# Designing a minibinder against a putative Se/S carrier protein

A histidine projects from a target helix, between a threonine and a leucine, at a site that also takes in strand and loop residues. The target is a putative Se/S carrier protein-like domain-containing protein from a Bacillota bacterium, and the binder is a 68-residue minibinder. All structures and binding effects described here are computed predictions, not measurements.

Target sequence: MYILMTFDSTHYALAAETILLEAKLSPDIQPTPRELSASCGLAIAIPLAEREQAKQLLQQNSISYRAIYRVSWADESRRERSYEEE

Starting binder sequence: SEEERRERIAEILFKFLVAAMREYLEGEISRRELEEIFEESAEILEELGMDEEGRVMREMFEEFLREN

Computed backbone of the complex, before any changes:
Amino acid sequence: MYILMTFDSTHYALAAETILLEAKLSPDIQPTPRELSASCGLAIAIPLAEREQAKQLLQQNSISYRAIYRVSWADESRRERSYEEE
Amino acid sequence: SEEERRERIAEILFKFLVAAMREYLEGEISRRELEEIFEESAEILEELGMDEEGRVMREMFEEFLREN
Repeated sequence: MYILMTFDSTHYALAAETILLEAKLSPDIQPTPRELSASCGLAIAIPLAEREQAKQLLQQNSISYRAIYRVSWADESRRERSYEEE
Repeated sequence: SEEERRERIAEILFKFLVAAMREYLEGEISRRELEEIFEESAEILEELGMDEEGRVMREMFEEFLREN
């Protein structure tokens, strides 16, 4: 299970990655699932343990994100993911 | 490496645009929405210094629009 952040602009996604890396967190750029966003192809995966610090850092640096999802496997096969918006 | 990161970002942007093209053909998104996806992707490639990838993406997209 991990957190996926989506953005309204690719520039925000890249800026977010920079801020989180500078703070020594573990962001990972991933493709935005098409079902979650119409306009921005970059999303950031974050370990669940880092969720609150990441949100605080982005707020402190005025980096806007569109939505945050909790991501898990849809079934035991681990072939599909389930996205639960917070 | 930074070069590997840039290449991964470019790959993601290309795949995202191709998926959006399919959605446009299926009537799931508008032409304007598709164009916005292209414009932002091309801008990022330029900012990353990936001019050849940007040129390829533009040519592909313009050909797609001429045919659809």

At the start, the binder's first helix lays Ile9, Ile12 and Leu13 against target Leu42 and nearby strand residues. Its second helix faces target Ser9, Thr10, His11 and Leu14. Each step mutates the running best, initially this design, and mutations carry forward only where stated. Residues belong to the binder unless marked as the target's.

1. What happens with lysine in place of Arg8 and methionine in place of Ile12? Result: The pair is expected to reduce affinity. Arg8 forms a salt bridge with target Asp28 and a hydrogen bond to the target Ile29 backbone, while Ile12 rests on target Gln30, Pro31 and Leu42. The variant cannot be placed reliably, and either mutation could be responsible.

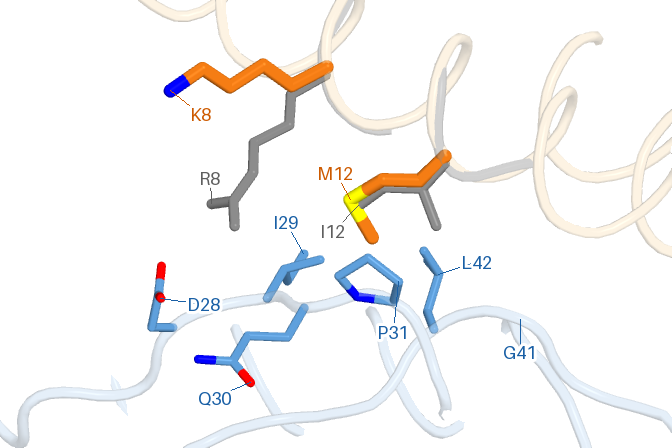
Lys8 and Met12 overlaid on the earlier pose near target Asp28, Ile29, Gln30, Pro31 and Leu42, with old side chains gray, new ones orange and target residues blue. Each close-up shows one of several predicted models, with close polar atoms joined by dashes; the discussion ignores those that don't recur across predictions.

2. What about serine in place of Glu23 and glutamine in place of Glu47? Result: Predicted affinity is about the same. The Glu23 salt bridge to target Arg34 and the Glu47 hydrogen bond to target His11 both disappear. The binder also sits differently, so this says little about their value in the original arrangement.

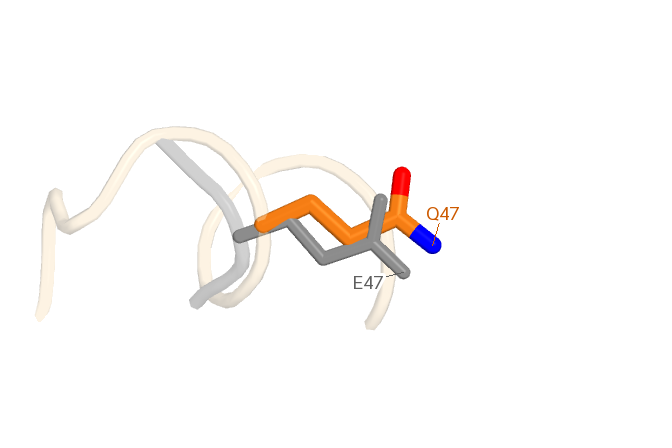
Glutamine in place of Glu47, with the old binder overlaid on the new pose and no target residue close enough to draw.

3. How does the binder fare with serine in place of Phe16 and glutamine in place of Glu40? Result: The modelled interface deteriorates. Phe16 lies against target Arg34 and the target's Ser39 to Gly41 loop, and Glu40 hydrogen-bonds to target Ser9 and Thr10. No dependable pose emerges for the variant, perhaps through loss of the ring, the charge or both.

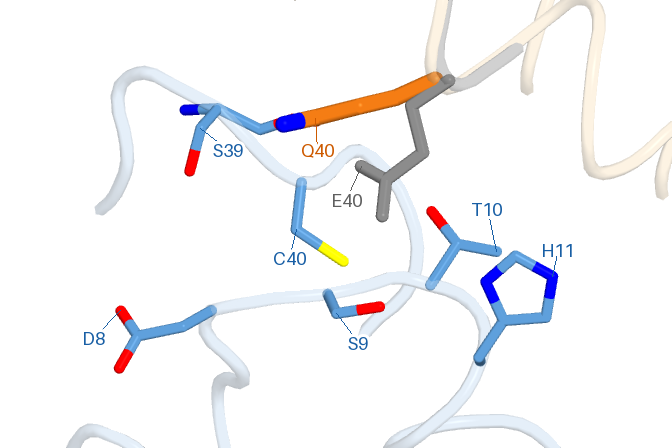
Glutamine in place of Glu40, overlaid on the earlier pose near target Ser9, Thr10 and His11.

4. What follows from aspartate in place of Glu23 and histidine in place of Ile44? Result: This is expected to be a weaker binder. Its placement is uncertain. Aspartate has less reach toward target Arg34, and a polar ring may fit poorly where Ile44 meets target Thr10, His11 and Leu14, but the effects cannot be separated.

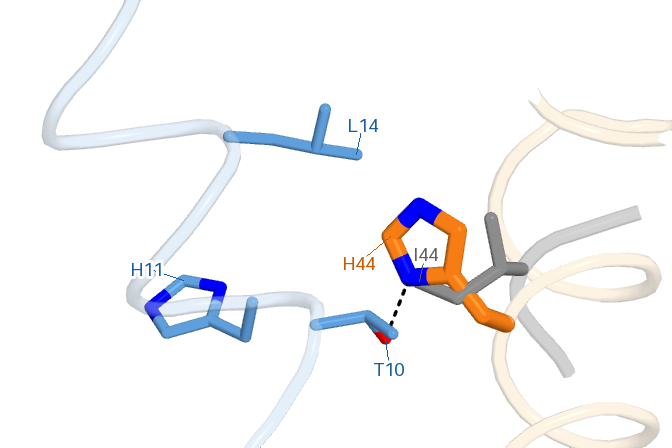
Histidine in place of Ile44, beside target Thr10, His11 and Leu14.

5. What happens with histidine in place of Arg8 and leucine in place of Ile44? Result: Little change in affinity is expected. The binder shifts to another pose, where neither new residue keeps a consistent contact. This therefore does not show that leucine fits the original spot on the target helix.

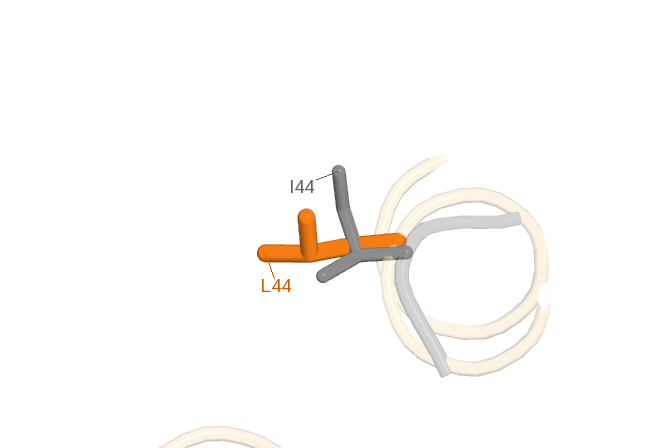
Leucine in place of Ile44, with the old binder overlaid on the new pose and no target residue within drawing range.

6. What does histidine in place of Phe16 do? Result: It is expected to enhance affinity, and His16 joins the running best. The new ring stays against target Cys40 and Gly41 but gives up packing with target Arg34 and Ser39, and Glu40 loses its hydrogen bond to target Ser9. A smaller, polar ring plausibly suits the loop's exposed backbone.

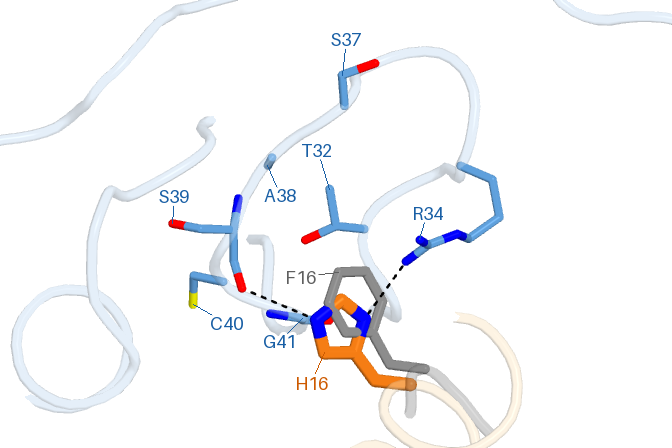
Histidine in place of Phe16, near target Arg34, Ser39, Cys40 and Gly41.

7. What about isoleucine in place of Ala20? Result: The modelled interface improves, and Ile20 is kept. Alanine makes no lasting contact from this first-helix position, whereas isoleucine grazes target Arg34. Glu40 also gains a hydrogen bond to the target His11 backbone, so the extra bulk may help indirectly by settling the helices.

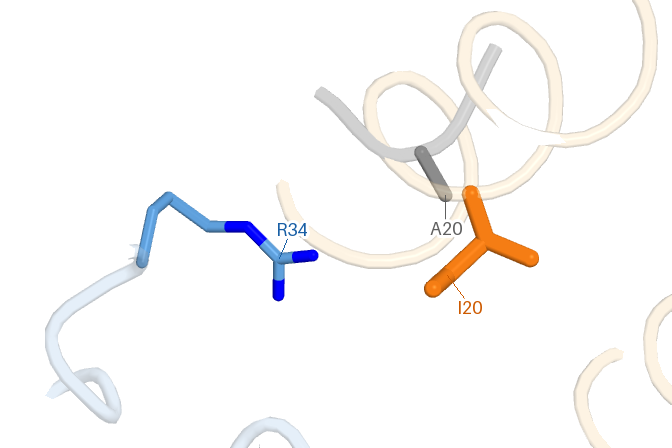
Isoleucine in place of Ala20, beside target Arg34.

8. What comes of arginine in place of Glu23 and leucine in place of Ile37? Result: Together they are expected to reduce affinity. The salt bridge to target Arg34 goes, as does the light touch of Ile37 on target Ser39. Repulsion between the arginines is conceivable, but the altered shape at position 37 could equally be the cause.

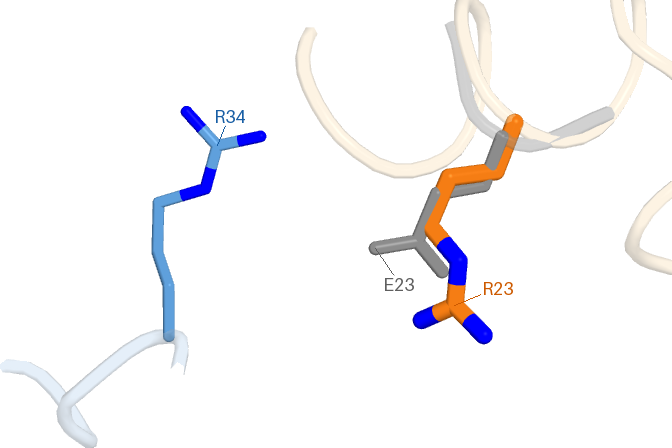
Arginine in place of Glu23, with target Arg34.

9. What does valine in place of Ile9 do? Result: The variant is expected to be a much weaker binder. Ile9 nestles against target Ile29 on a strand, and with one carbon removed the binder has no reliable pose. This hydrophobic contact seems to need isoleucine's full reach.

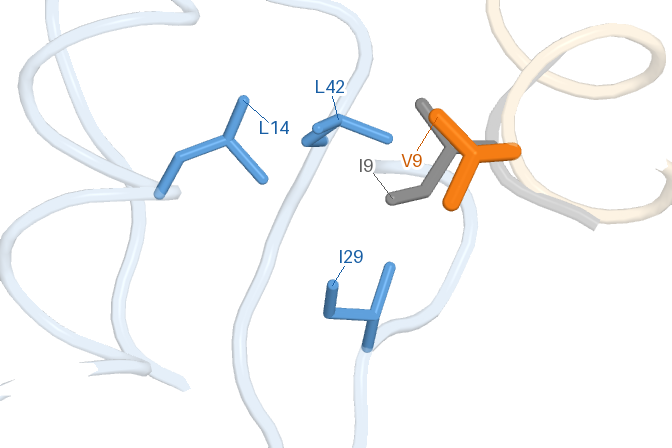
Valine in place of Ile9, overlaid on the earlier pose near target Leu14, Ile29 and Leu42.

10. How does aspartate in place of Ser41 fare? Result: Predicted affinity holds level, and the running best keeps serine. Unlike serine, Asp41 hydrogen-bonds to target Thr10, while Glu40 trades its bond to that side chain for one to target Ser9. Leu13 and Ile37 gain packing too, yet the rearrangement brings no clear net benefit.

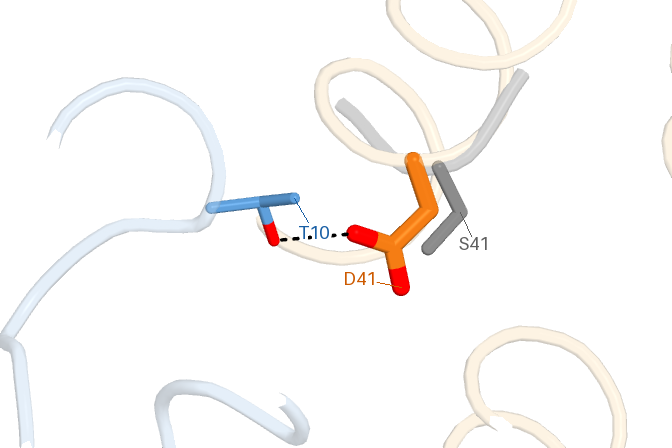
Aspartate in place of Ser41, beside target Thr10.

11. What happens with phenylalanine in place of Leu13 and methionine in place of His16? Result: The modelled interface deteriorates sharply. In the running best, Leu13 brushes target Thr10, and His16 hydrogen-bonds to the target Ser39 backbone. The variant sits differently, with neither new residue engaged. Methionine cannot donate that bond and phenylalanine may crowd the interface, though neither effect is isolated.

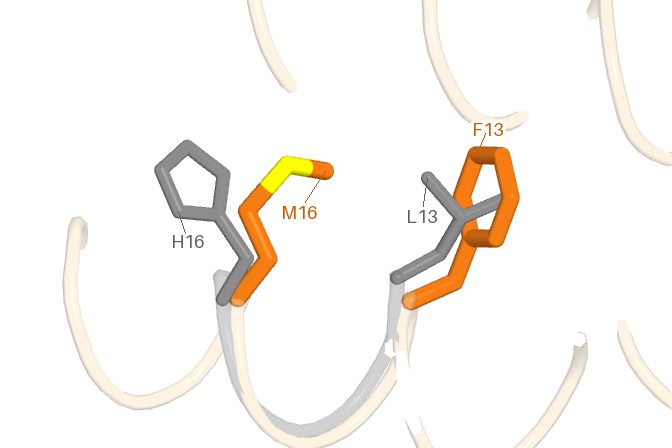
Phe13 and Met16, with the old binder overlaid on the new pose and no target residue near enough to show.

12. What about phenylalanine in place of Ile12 and glutamine in place of Ala19? Result: These mutations are expected to reduce affinity greatly. Ile12 fits against target Gln30, Pro31 and Leu42, while Ala19 only skims target Arg34. An aromatic ring may be too bulky for that patch, but paired mutations and an uncertain pose leave the cause open.

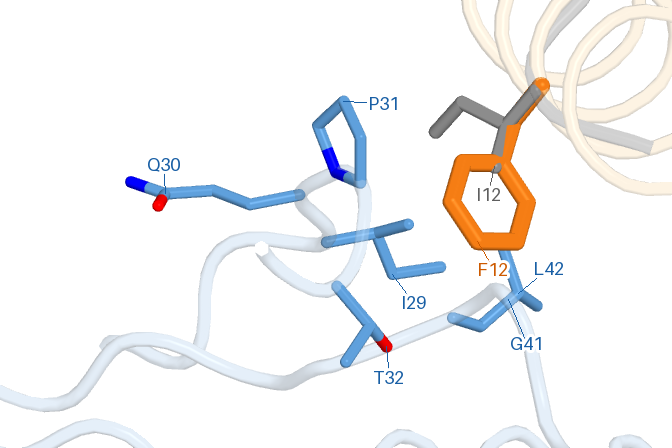
Phenylalanine in place of Ile12, overlaid on the earlier pose near target Gln30, Pro31 and Leu42.

13. What follows from aspartate in place of Lys15 and valine in place of Ile44? Result: This is expected to be a stronger binder, and both mutations carry forward. Val44 keeps contact with target Thr10 and His11 but no longer reaches target Leu14. Position 15 has no stable target contact before or after. A snugger fit, the charge reversal or both could contribute.

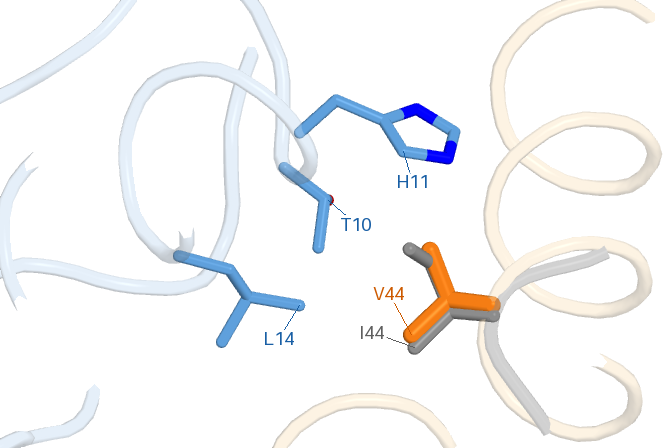
Valine in place of Ile44, with target Thr10, His11 and Leu14.

14. What does glutamine in place of Glu43 do? Result: Expected affinity is essentially unchanged. Both side chains lean on target His11 from the second helix, suggesting that this contact does not depend on a negative charge.

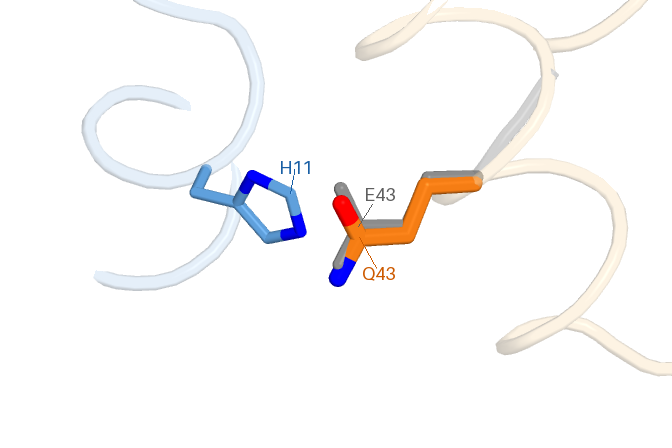
Glutamine in place of Glu43, beside target His11.

15. How does glutamate in place of Arg22 fare? Result: The modelled interface is about as good as before. Glu22 forms a salt bridge with target Arg34 where arginine has no regular partner, His16 gains a hydrogen bond to the target Ala38 backbone, and Ile37 settles on target Ser39. The contacts do not explain the lack of gain.

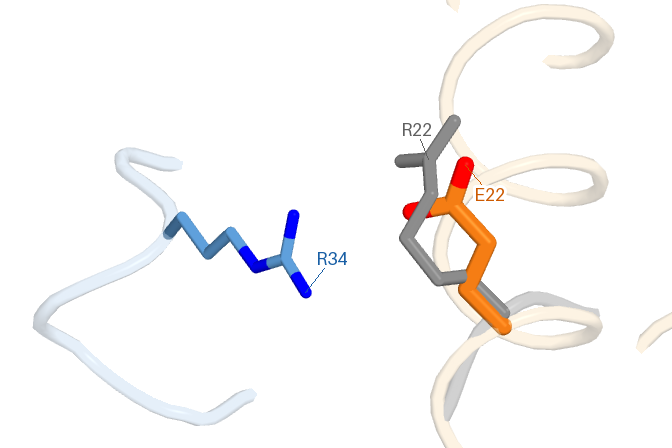
Glutamate in place of Arg22, with target Arg34.

16. What comes of lysine in place of Glu23 and aspartate in place of Ser41? Result: The pair is expected to enhance affinity, and both enter the running best. Asp41 hydrogen-bonds to target Thr10 and Ile37 meets target Ser39, while the salt bridge to target Arg34 and the Glu43 contact with target His11 are lost. Asp41 alone is neutral in step 10, so the gain may depend on Lys23 or on the mutations kept since.

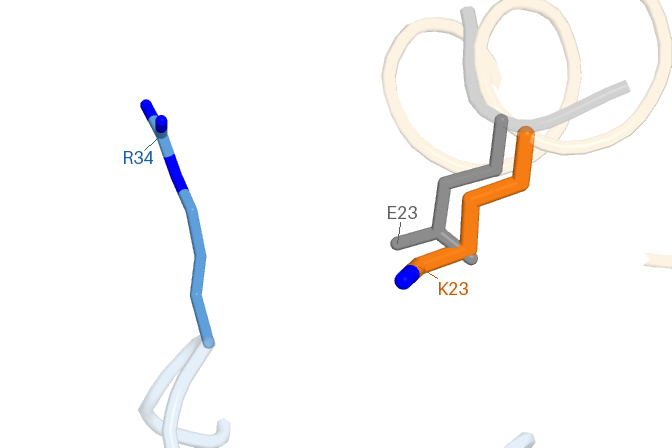
Lysine in place of Glu23, with target Arg34.

17. What about phenylalanine in place of Leu48? Result: No clear change in affinity is predicted. The ring reaches target Leu14, which Leu48 does not steadily touch. Ile9 gains contact with target Leu42 while Ile12 loses target Gln30, so packing may simply be redistributed.

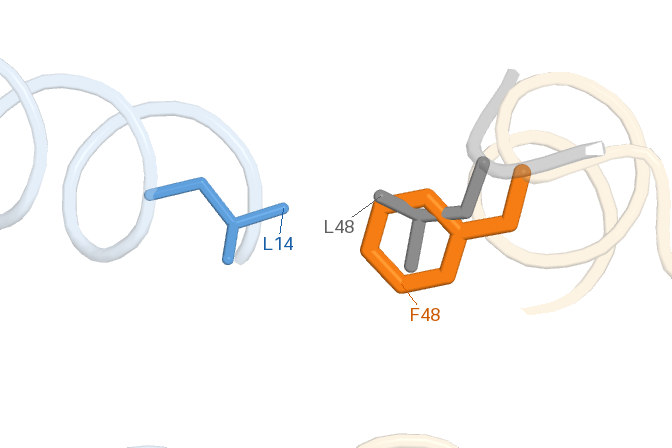
Phenylalanine in place of Leu48, beside target Leu14.

18. What happens with leucine in place of both Ile37 and Val44? Result: A far weaker binder is expected. Leu37 still touches target Ser39, but Leu44 exchanges target His11 for target Leu14, and Glu40 loses its hydrogen bonds and packing with target His11. The longer side chain at position 44 may displace the second helix, although Leu37 also appears in the setback at step 8.

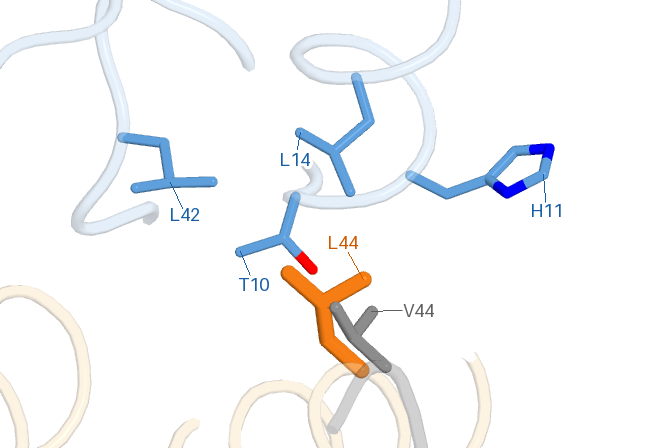
Leucine in place of Val44, with target Thr10, His11, Leu14 and Leu42.

19. What follows from threonine in place of Asp41 and serine in place of Val44? Result: The modelled interface deteriorates markedly. Position 41 loses its hydrogen bond to target Thr10, though Ser44 and Glu40 each gain one. Both of those residues lose their packing with target His11, and Glu40 no longer bonds to the side chains of target Ser9 and His11. The new bonds, and added packing by Ile9 and Leu48, apparently cannot compensate.

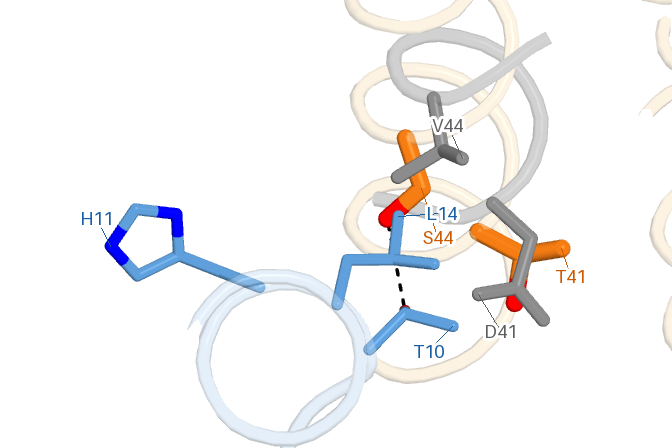
Threonine in place of Asp41 and serine in place of Val44, near target Thr10, His11 and Leu14.

The best design overall comes from step 16 and is expected to be a much stronger binder than the start. It carries Asp15, His16, Ile20, Lys23, Asp41 and Val44, and its interface is predicted with confidence.

Final binder sequence: SEEERRERIAEILFDHLVAIMRKYLEGEISRRELEEIFEEDAEVLEELGMDEEGRVMREMFEEFLREN

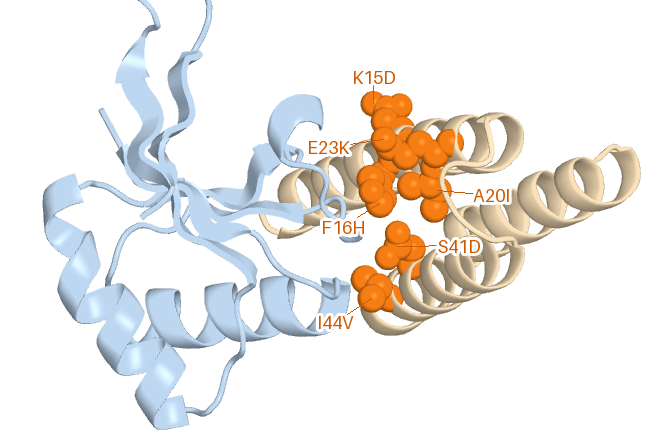
The final complex, with the target pale blue, the binder pale orange and side chains that differ from the start as orange spheres.

On the first helix, the predictions favor aliphatic side chains against the target's strands: Ile9 on target Ile29, Ile12 on target Gln30, Pro31 and Leu42, and Leu13 on target Leu42. Beside them, Arg5 pairs with target Glu17 and Arg8 bonds to the target Ile29 backbone. Single mutations support a small, hydrogen-bonding ring at position 16, against the target's Ser39 to Gly41 loop, and isoleucine over alanine at position 20.

On the second helix, they favor a polar network around a compact hydrophobic residue. Glu40 engages target Ser9, Thr10 and His11, Asp41 bonds to target Thr10, and Glu47 to target His11. Val44 sits against target Thr10 and His11, and Ile37 against target Ser39.

The predictions argue against shortening Ile9 and, on evidence from paired mutations only, against larger residues at position 12, polar ones at position 44, leucine at position 37, and changes that pull Glu40 from target His11. A salt bridge to target Arg34 appears dispensable, and extra packing on target Leu14 brings no predicted gain.